Client: The target is a brain-like fatty acid-binding protein from Mollusca.

Target sequence: MAGLQQFVGSWQETEKDGFEEMANALGLPADKKQMYQDAHTTISYAVSGDTVTINVGLVGAPGGRQFTFKLGEHYDSADLDGSPMKSLVNVEGDKLVEKHTNQNLHGAEMNIQRWIEGDKMMVKTTCNGLSMMSKYSKID

Starting antibody Fv: VH: QVQLVQSGAEVKKPGASVKVSCKAFGYLFKWAAIHWVRQAPGQGLEWVGWIIFGFGLARYAQKFQGRVTMTRDTSISTAYMELSRLRSDDTAVYYCARGISNLILYLDSWGQGTMVTVSS VL: DIQMTQSPSSVSASVGDRVTIACQASQYGNIEVNWYQQRPGKAPQLLIYKTSNLHSGVPSRFSGSGSGTDFTLTINSLQPEDFATYYCQQDMWTPLTFGGGTKLEIK

A model of the two together, with the target as the first chain:
Amino acid sequence: MAGLQQFVGSWQETEKDGFEEMANALGLPADKKQMYQDAHTTISYAVSGDTVTINVGLVGAPGGRQFTFKLGEHYDSADLDGSPMKSLVNVEGDKLVEKHTNQNLHGAEMNIQRWIEGDKMMVKTTCNGLSMMSKYSKID
Amino acid sequence: QVQLVQSGAEVKKPGASVKVSCKAFGYLFKWAAIHWVRQAPGQGLEWVGWIIFGFGLARYAQKFQGRVTMTRDTSISTAYMELSRLRSDDTAVYYCARGISNLILYLDSWGQGTMVTVSS
Amino acid sequence: DIQMTQSPSSVSASVGDRVTIACQASQYGNIEVNWYQQRPGKAPQLLIYKTSNLHSGVPSRFSGSGSGTDFTLTINSLQPEDFATYYCQQDMWTPLTFGGGTKLEIK
Repeated sequence: MAGLQQFVGSWQETEKDGFEEMANALGLPADKKQMYQDAHTTISYAVSGDTVTINVGLVGAPGGRQFTFKLGEHYDSADLDGSPMKSLVNVEGDKLVEKHTNQNLHGAEMNIQRWIEGDKMMVKTTCNGLSMMSKYSKID
Repeated sequence: QVQLVQSGAEVKKPGASVKVSCKAFGYLFKWAAIHWVRQAPGQGLEWVGWIIFGFGLARYAQKFQGRVTMTRDTSISTAYMELSRLRSDDTAVYYCARGISNLILYLDSWGQGTMVTVSS
Repeated sequence: DIQMTQSPSSVSASVGDRVTIACQASQYGNIEVNWYQQRPGKAPQLLIYKTSNLHSGVPSRFSGSGSGTDFTLTINSLQPEDFATYYCQQDMWTPLTFGGGTKLEIK
């Protein structure tokens, strides 16, 4: 199983588990909690040489954001609320391991791990020692 | 396609507040953002803030924190910007403009603008 | 915050001329730029999004290019309706930030 190749293609989020508990413990305002709970993201991965390109979208909306980066190198990204972030993505074994630091929220750090189970991409998000799970189904 | 129609010109005294409306005709995705951008006479464009229409989450430029409130009424497809404690340098045309979603930072539809004049 | 420096602040040109307007971002990264046209007394209108994509209905005489921190808007064969003020805007983060504008005047 190659590091990035298993993630290549397009994925749609179908489930969140543990978000409410995490959001409450982090003190997210109610409207921000509802926004993130209702978000159903799409993400696609493409690899060319040493460069990764992702396209992030929202189900039901045209367009989205594209980010191009190299593993192990920080790149500039943004949160759903428009906040600037710094992002770092690596491969560790059969997982994508990501760090995302929100520059406006006291440098809050969100750690993401992604791996494949059957035909699903499993996503674990950890912030301040609290974790939640998401599942993505392949589109196409 | 969306068309944005704004409320009419306002004349205010220093210290007062103004509330400008922006009614959308056409489809707004629930993640669509309504931005507010102002332009003082003879000057460039200045971002005031935005609201994610379906959720009511608003973010403001630091300069306006504490003086601006952005709200919306989804039942009439209308966004509002209220600016308080007005001063003469708040005199400007205030535009609303749409981003298709919160991920889209280009503004593809603009209201006609609302002139707000602050004079003693 | 990303600051956008736009040049020139004004330019005089004749119908049929080619005009290039520059925009420089204060930060390097995955920055894209949007361009707006504002005719006198009117709201701004989107011309070009994400550096080089023409918005629907925009004539092909308009083009955008650039990367890194340096971006340009080019107008080939100016028409009378092109005499307006042009703004660049970074397409990266909130707060949205605009260039200072370039006023294109008839010579």

Consultant: All the structures and binding outcomes we discuss are computed, and none is measured.

Client: Numbering sequentially along each chain, with H: and L: for heavy and light and no prefix for the target, what does H:N102P do?

Consultant: It comes out ahead in the prediction and becomes the baseline. In CDR-H3, asparagine's hydrogen bond to the L80 backbone gives way to proline resting against L58 and L80. H:W31 also reaches L80, and H:L57 meets D31. A nonpolar ring probably suits the two target leucines, and may steady the loop.

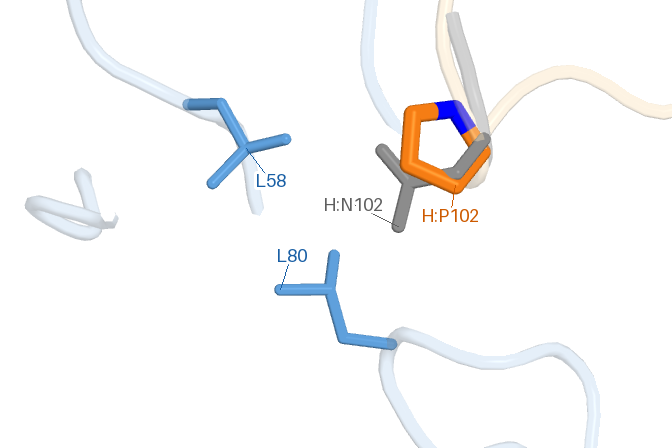
H:N102P beside target L58 and L80, with the old side chain gray, the new one orange and target residues blue. In every panel, a dashed line is a polar contact in that particular model; the text counts only contacts that most of the models share.

Client: What about H:K30V in CDR-H1?

Consultant: Predicted binding is about the same, so lysine stays. Valine gives up a salt bridge with D38 and finds no lasting contact, which suggests the bridge contributes little.

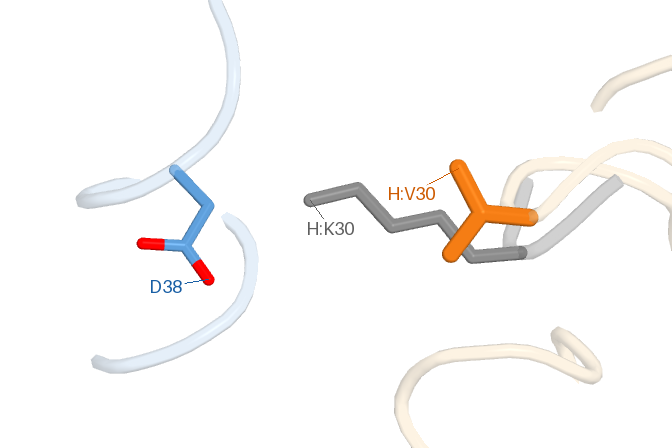
H:K30V with target D38.

Client: And H:I100L in CDR-H3?

Consultant: It ties with the baseline and is set aside. Either isomer lies against P62. H:S101 adds a hydrogen bond to that proline's backbone and H:I104 also reaches it, without evident benefit.

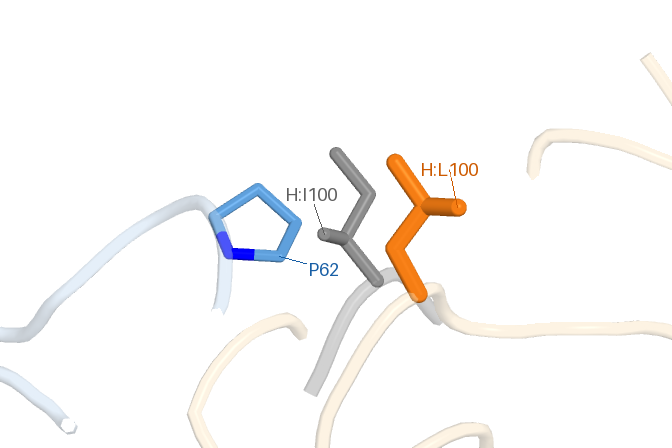
H:I100L with target P62.

Client: Suppose H:I100R is paired with L:W93Y?

Consultant: The prediction hardly moves, and neither is kept. Arginine still meets P62, and its neighbors make the same additions. In CDR-L3, tyrosine retains P84 but trades D76 for A78, while H:W50 loses G82. A smaller aromatic seems adequate in this pairing.

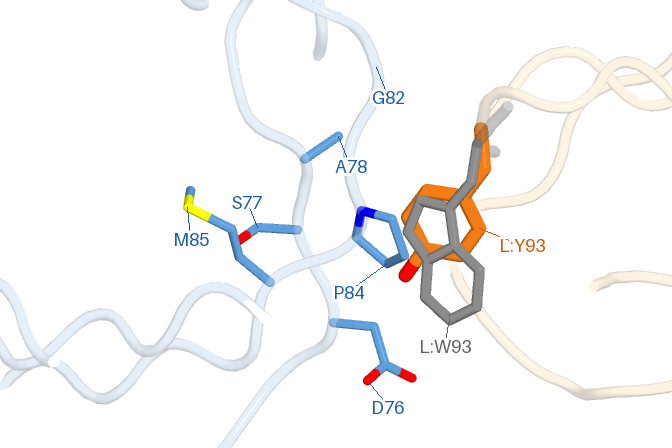
L:W93Y near target D76, A78 and P84.

Client: How does H:W31I fare?

Consultant: Predicted binding is weaker. This CDR-H1 tryptophan spans M35, A39, L58, A61 and L80, whereas isoleucine reaches only L58 and A61. H:P102 also loses L80 and the H:K30 salt bridge goes, though H:L103 gains V56. Being nonpolar is apparently not enough without the breadth to cover this patch.

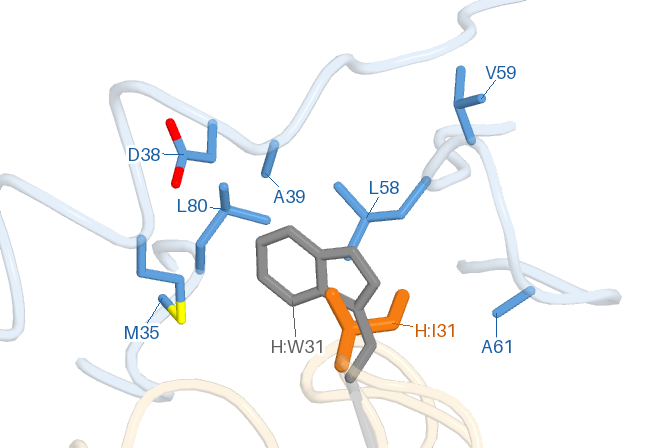
H:W31I among target M35, A39, L58, A61 and L80.

Client: What about H:W31Y together with H:F55W?

Consultant: That mutant is a predicted loss. H:Y31 merely grazes D38. In CDR-H2, H:W55 keeps M35 and D38 but exchanges Q34 for A39. H:I52 parts from M35, H:W50 from G82 and H:K30 from D38. The rings may fit poorly around the target helix, but neither mutation can be blamed alone.

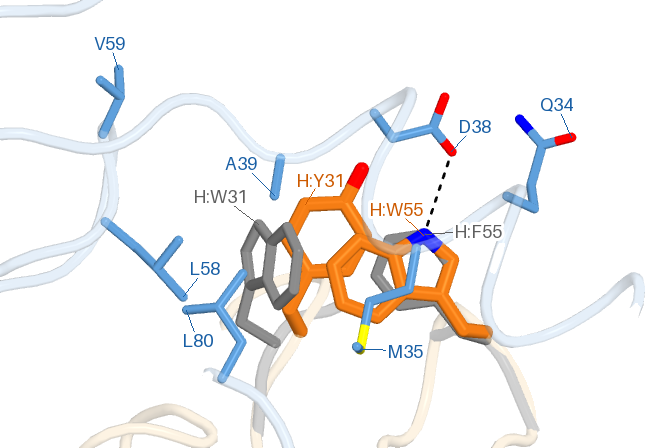
H:W31Y and H:F55W near target Q34, M35, D38 and A39.

Client: And H:S101E in CDR-H3?

Consultant: It is computed to be unfavorable. Serine only brushes A61 and P62; glutamate presses against G63 and hydrogen-bonds to its backbone, while H:L103 loses L58. The longer, charged side chain may shift the loop off its nonpolar footing.

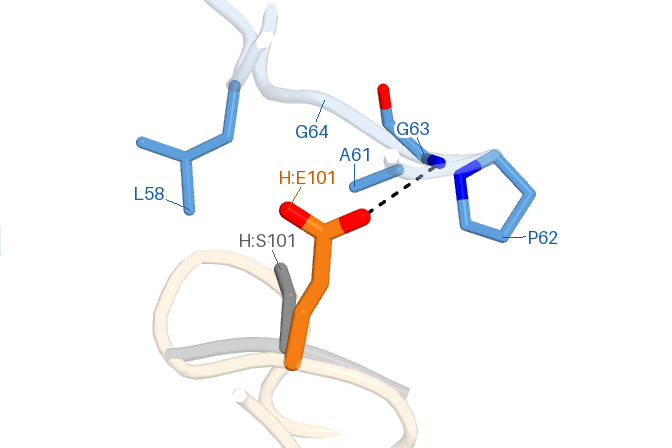
H:S101E near target L58, A61, P62 and G63.

Client: What happens with H:F55R?

Consultant: It comes out behind in the prediction. Arginine forms a salt bridge with D38 but abandons phenylalanine's contacts with Q34 and M35. H:K30 loses its own bridge, and both H:W31 and H:P102 lose L80. Covering the helix with a ring seems worth more than pairing with its charge.

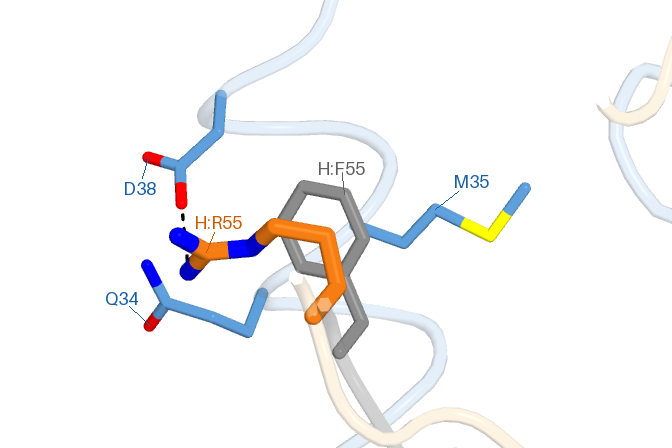
H:F55R beside target Q34, M35 and D38.

Client: How about H:L105Q?

Consultant: It is computed to be neutral, so leucine remains. This CDR-H3 residue skims R65, and glutamine skims R65 and G82, while L:M92 picks up S77. The position looks too peripheral for the change in polarity to matter.

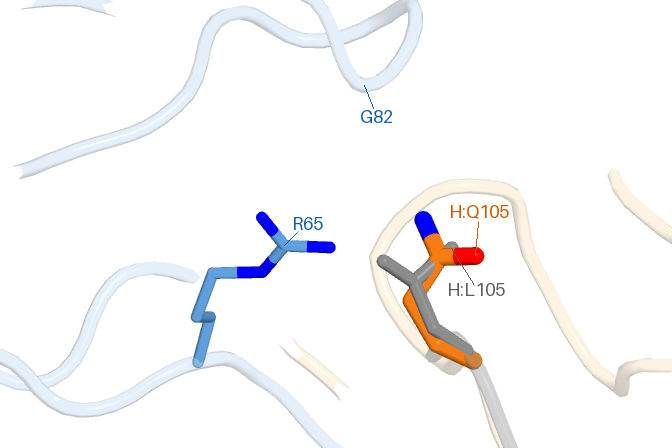
H:L105Q with target R65 and G82.

Client: And L:N30M in CDR-L1?

Consultant: There is no predicted gain or loss, and the baseline stands. A hydrogen bond to the T68 backbone becomes a packing contact with that residue, and H:R59 gains a hydrogen bond to the G82 backbone. These exchanges may roughly cancel.

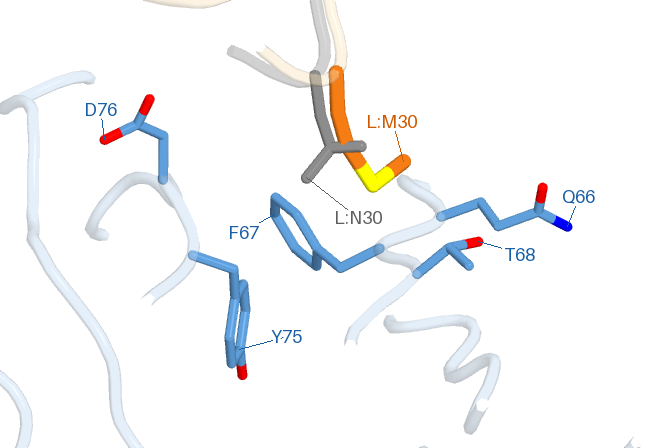
L:N30M near target F67 and T68.

Client: What do H:F55K and H:L103W do together?

Consultant: They weaken predicted binding. Tryptophan keeps leucine's contacts with G57, L58, R65 and L80 and adds V56, G64, A78 and D79; L:W93 also reaches A78. Lysine pairs with D38 but leaves Q34 and M35, while H:K30 loses its bridge and H:W31 loses L80. The resemblance to H:F55R suggests lysine is costly, although tryptophan's own effect is unknown.

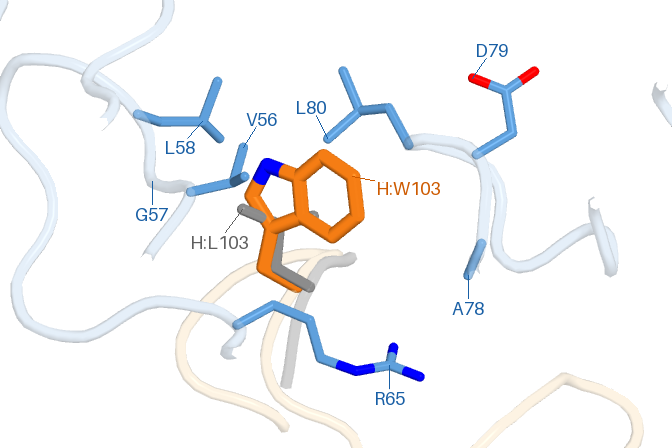
H:L103W among target V56, G57, L58, R65, A78, D79 and L80.

Client: What about H:F55Y with L:T94L?

Consultant: The pair is a predicted gain, and both join H:N102P in the baseline. Tyrosine preserves the ring's contacts with Q34, M35 and D38 and adds a hydrogen bond to D38. In CDR-L3, leucine keeps the backbone-to-backbone bond with G82, replacing threonine's other hydrogen bond there with packing. L:M92 gains S77 and H:L57 loses D31. Engaging D38 without uncovering the helix plausibly helps, but the credit cannot be divided between the mutations.

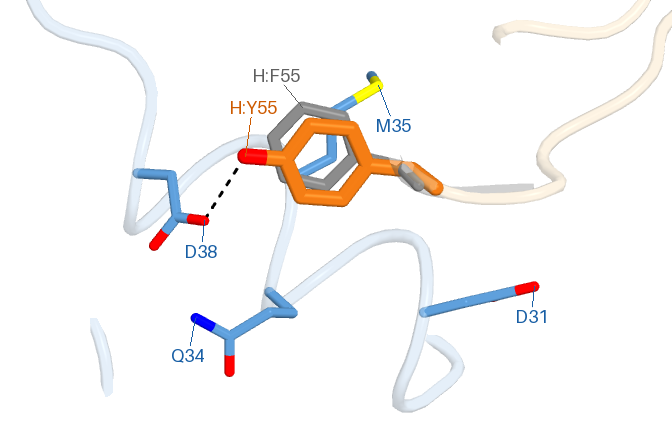
H:F55Y beside target Q34, M35 and D38.

Client: How does H:L103I compare with that baseline?

Consultant: It comes out level and is not carried forward. Isoleucine holds G57 and R65 but lets go of L58, G64 and L80. The contacts do not explain why this costs so little.

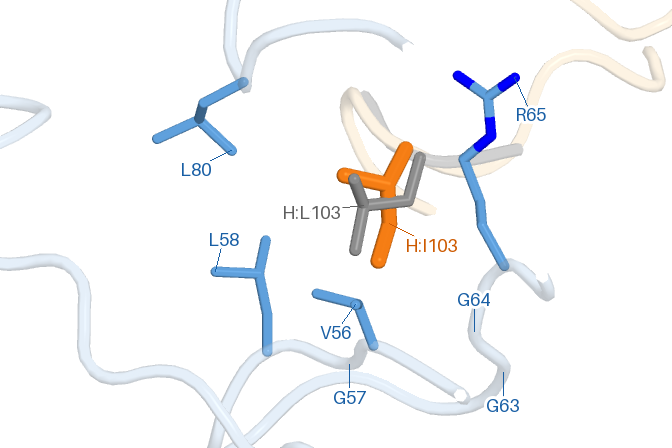
H:L103I among target G57, L58, G64, R65 and L80.

Client: And H:I100T?

Consultant: Predicted binding is essentially unchanged, so isoleucine stays. The smaller threonine makes only glancing contact with P62, while L:N30 gains F67. Together with the leucine and arginine mutants, this suggests a tolerant position.

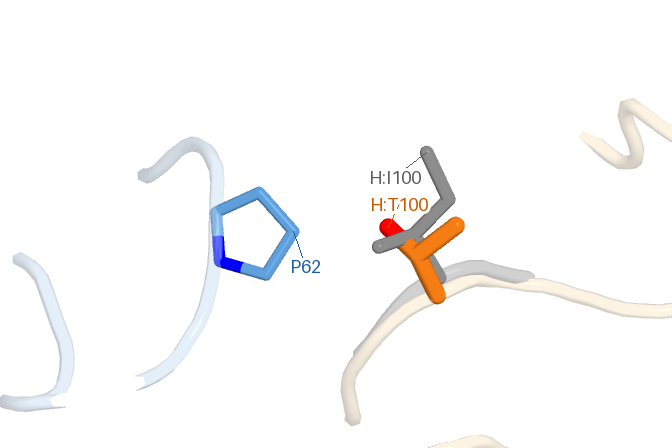
H:I100T with target P62.

Client: What does H:L57Y do in CDR-H2?

Consultant: Predicted binding is stronger, and the mutation is kept. Leucine touches K32 and M35; tyrosine retains both, extends to D31 and D81, and hydrogen-bonds to D81. Its ring and hydroxyl appear to link the target helix to the loop carrying that aspartate.

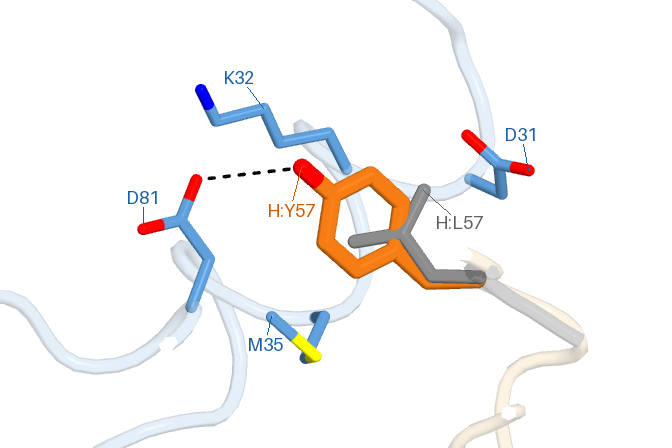
H:L57Y among target D31, K32, M35 and D81.

Client: Which design ranks highest overall?

Consultant: The one combining H:F55Y, H:L57Y, H:N102P and L:T94L. It comes out far ahead of the start in the prediction, with a confidently modelled interface.

Its sequence: VH: QVQLVQSGAEVKKPGASVKVSCKAFGYLFKWAAIHWVRQAPGQGLEWVGWIIFGYGYARYAQKFQGRVTMTRDTSISTAYMELSRLRSDDTAVYYCARGISPLILYLDSWGQGTMVTVSS VL: DIQMTQSPSSVSASVGDRVTIACQASQYGNIEVNWYQQRPGKAPQLLIYKTSNLHSGVPSRFSGSGSGTDFTLTINSLQPEDFATYYCQQDMWLPLTFGGGTKLEIK

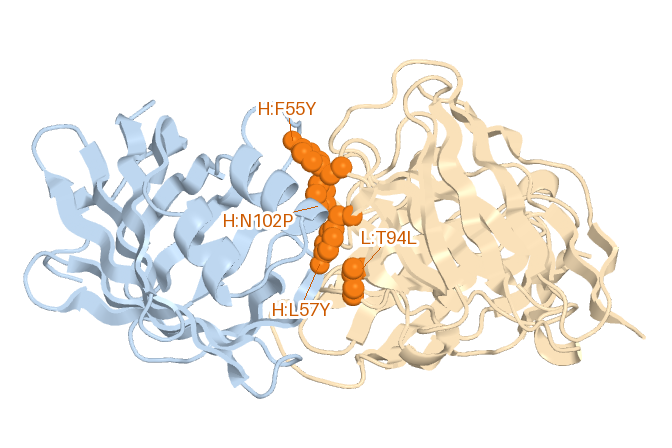
The whole final complex, with the target pale blue, the binder pale orange and side chains that differ from the start as orange spheres.

Client: So what does this target want from a binder?

Consultant: The predictions favor aromatic cover around M35: a broad tryptophan at H:31, and tyrosines at H:55 and H:57 that also hydrogen-bond to D38 and D81. In CDR-H3 they favor proline at H:102 against L80, with leucine or isoleucine at H:103 beside G57 and R65. The best model also has H:R59 forming a salt bridge with D81, an aromatic at L:93 against P84, and the backbone of L:94 bonded to G82, though H:F55Y and L:T94L are supported only as a pair.

H:30, H:100, H:105 and L:30 tolerate the substitutions tried. The predictions argue against shrinking H:W31, putting glutamate at H:101, or trading the ring at H:55 for a positive charge, even one that makes a salt bridge.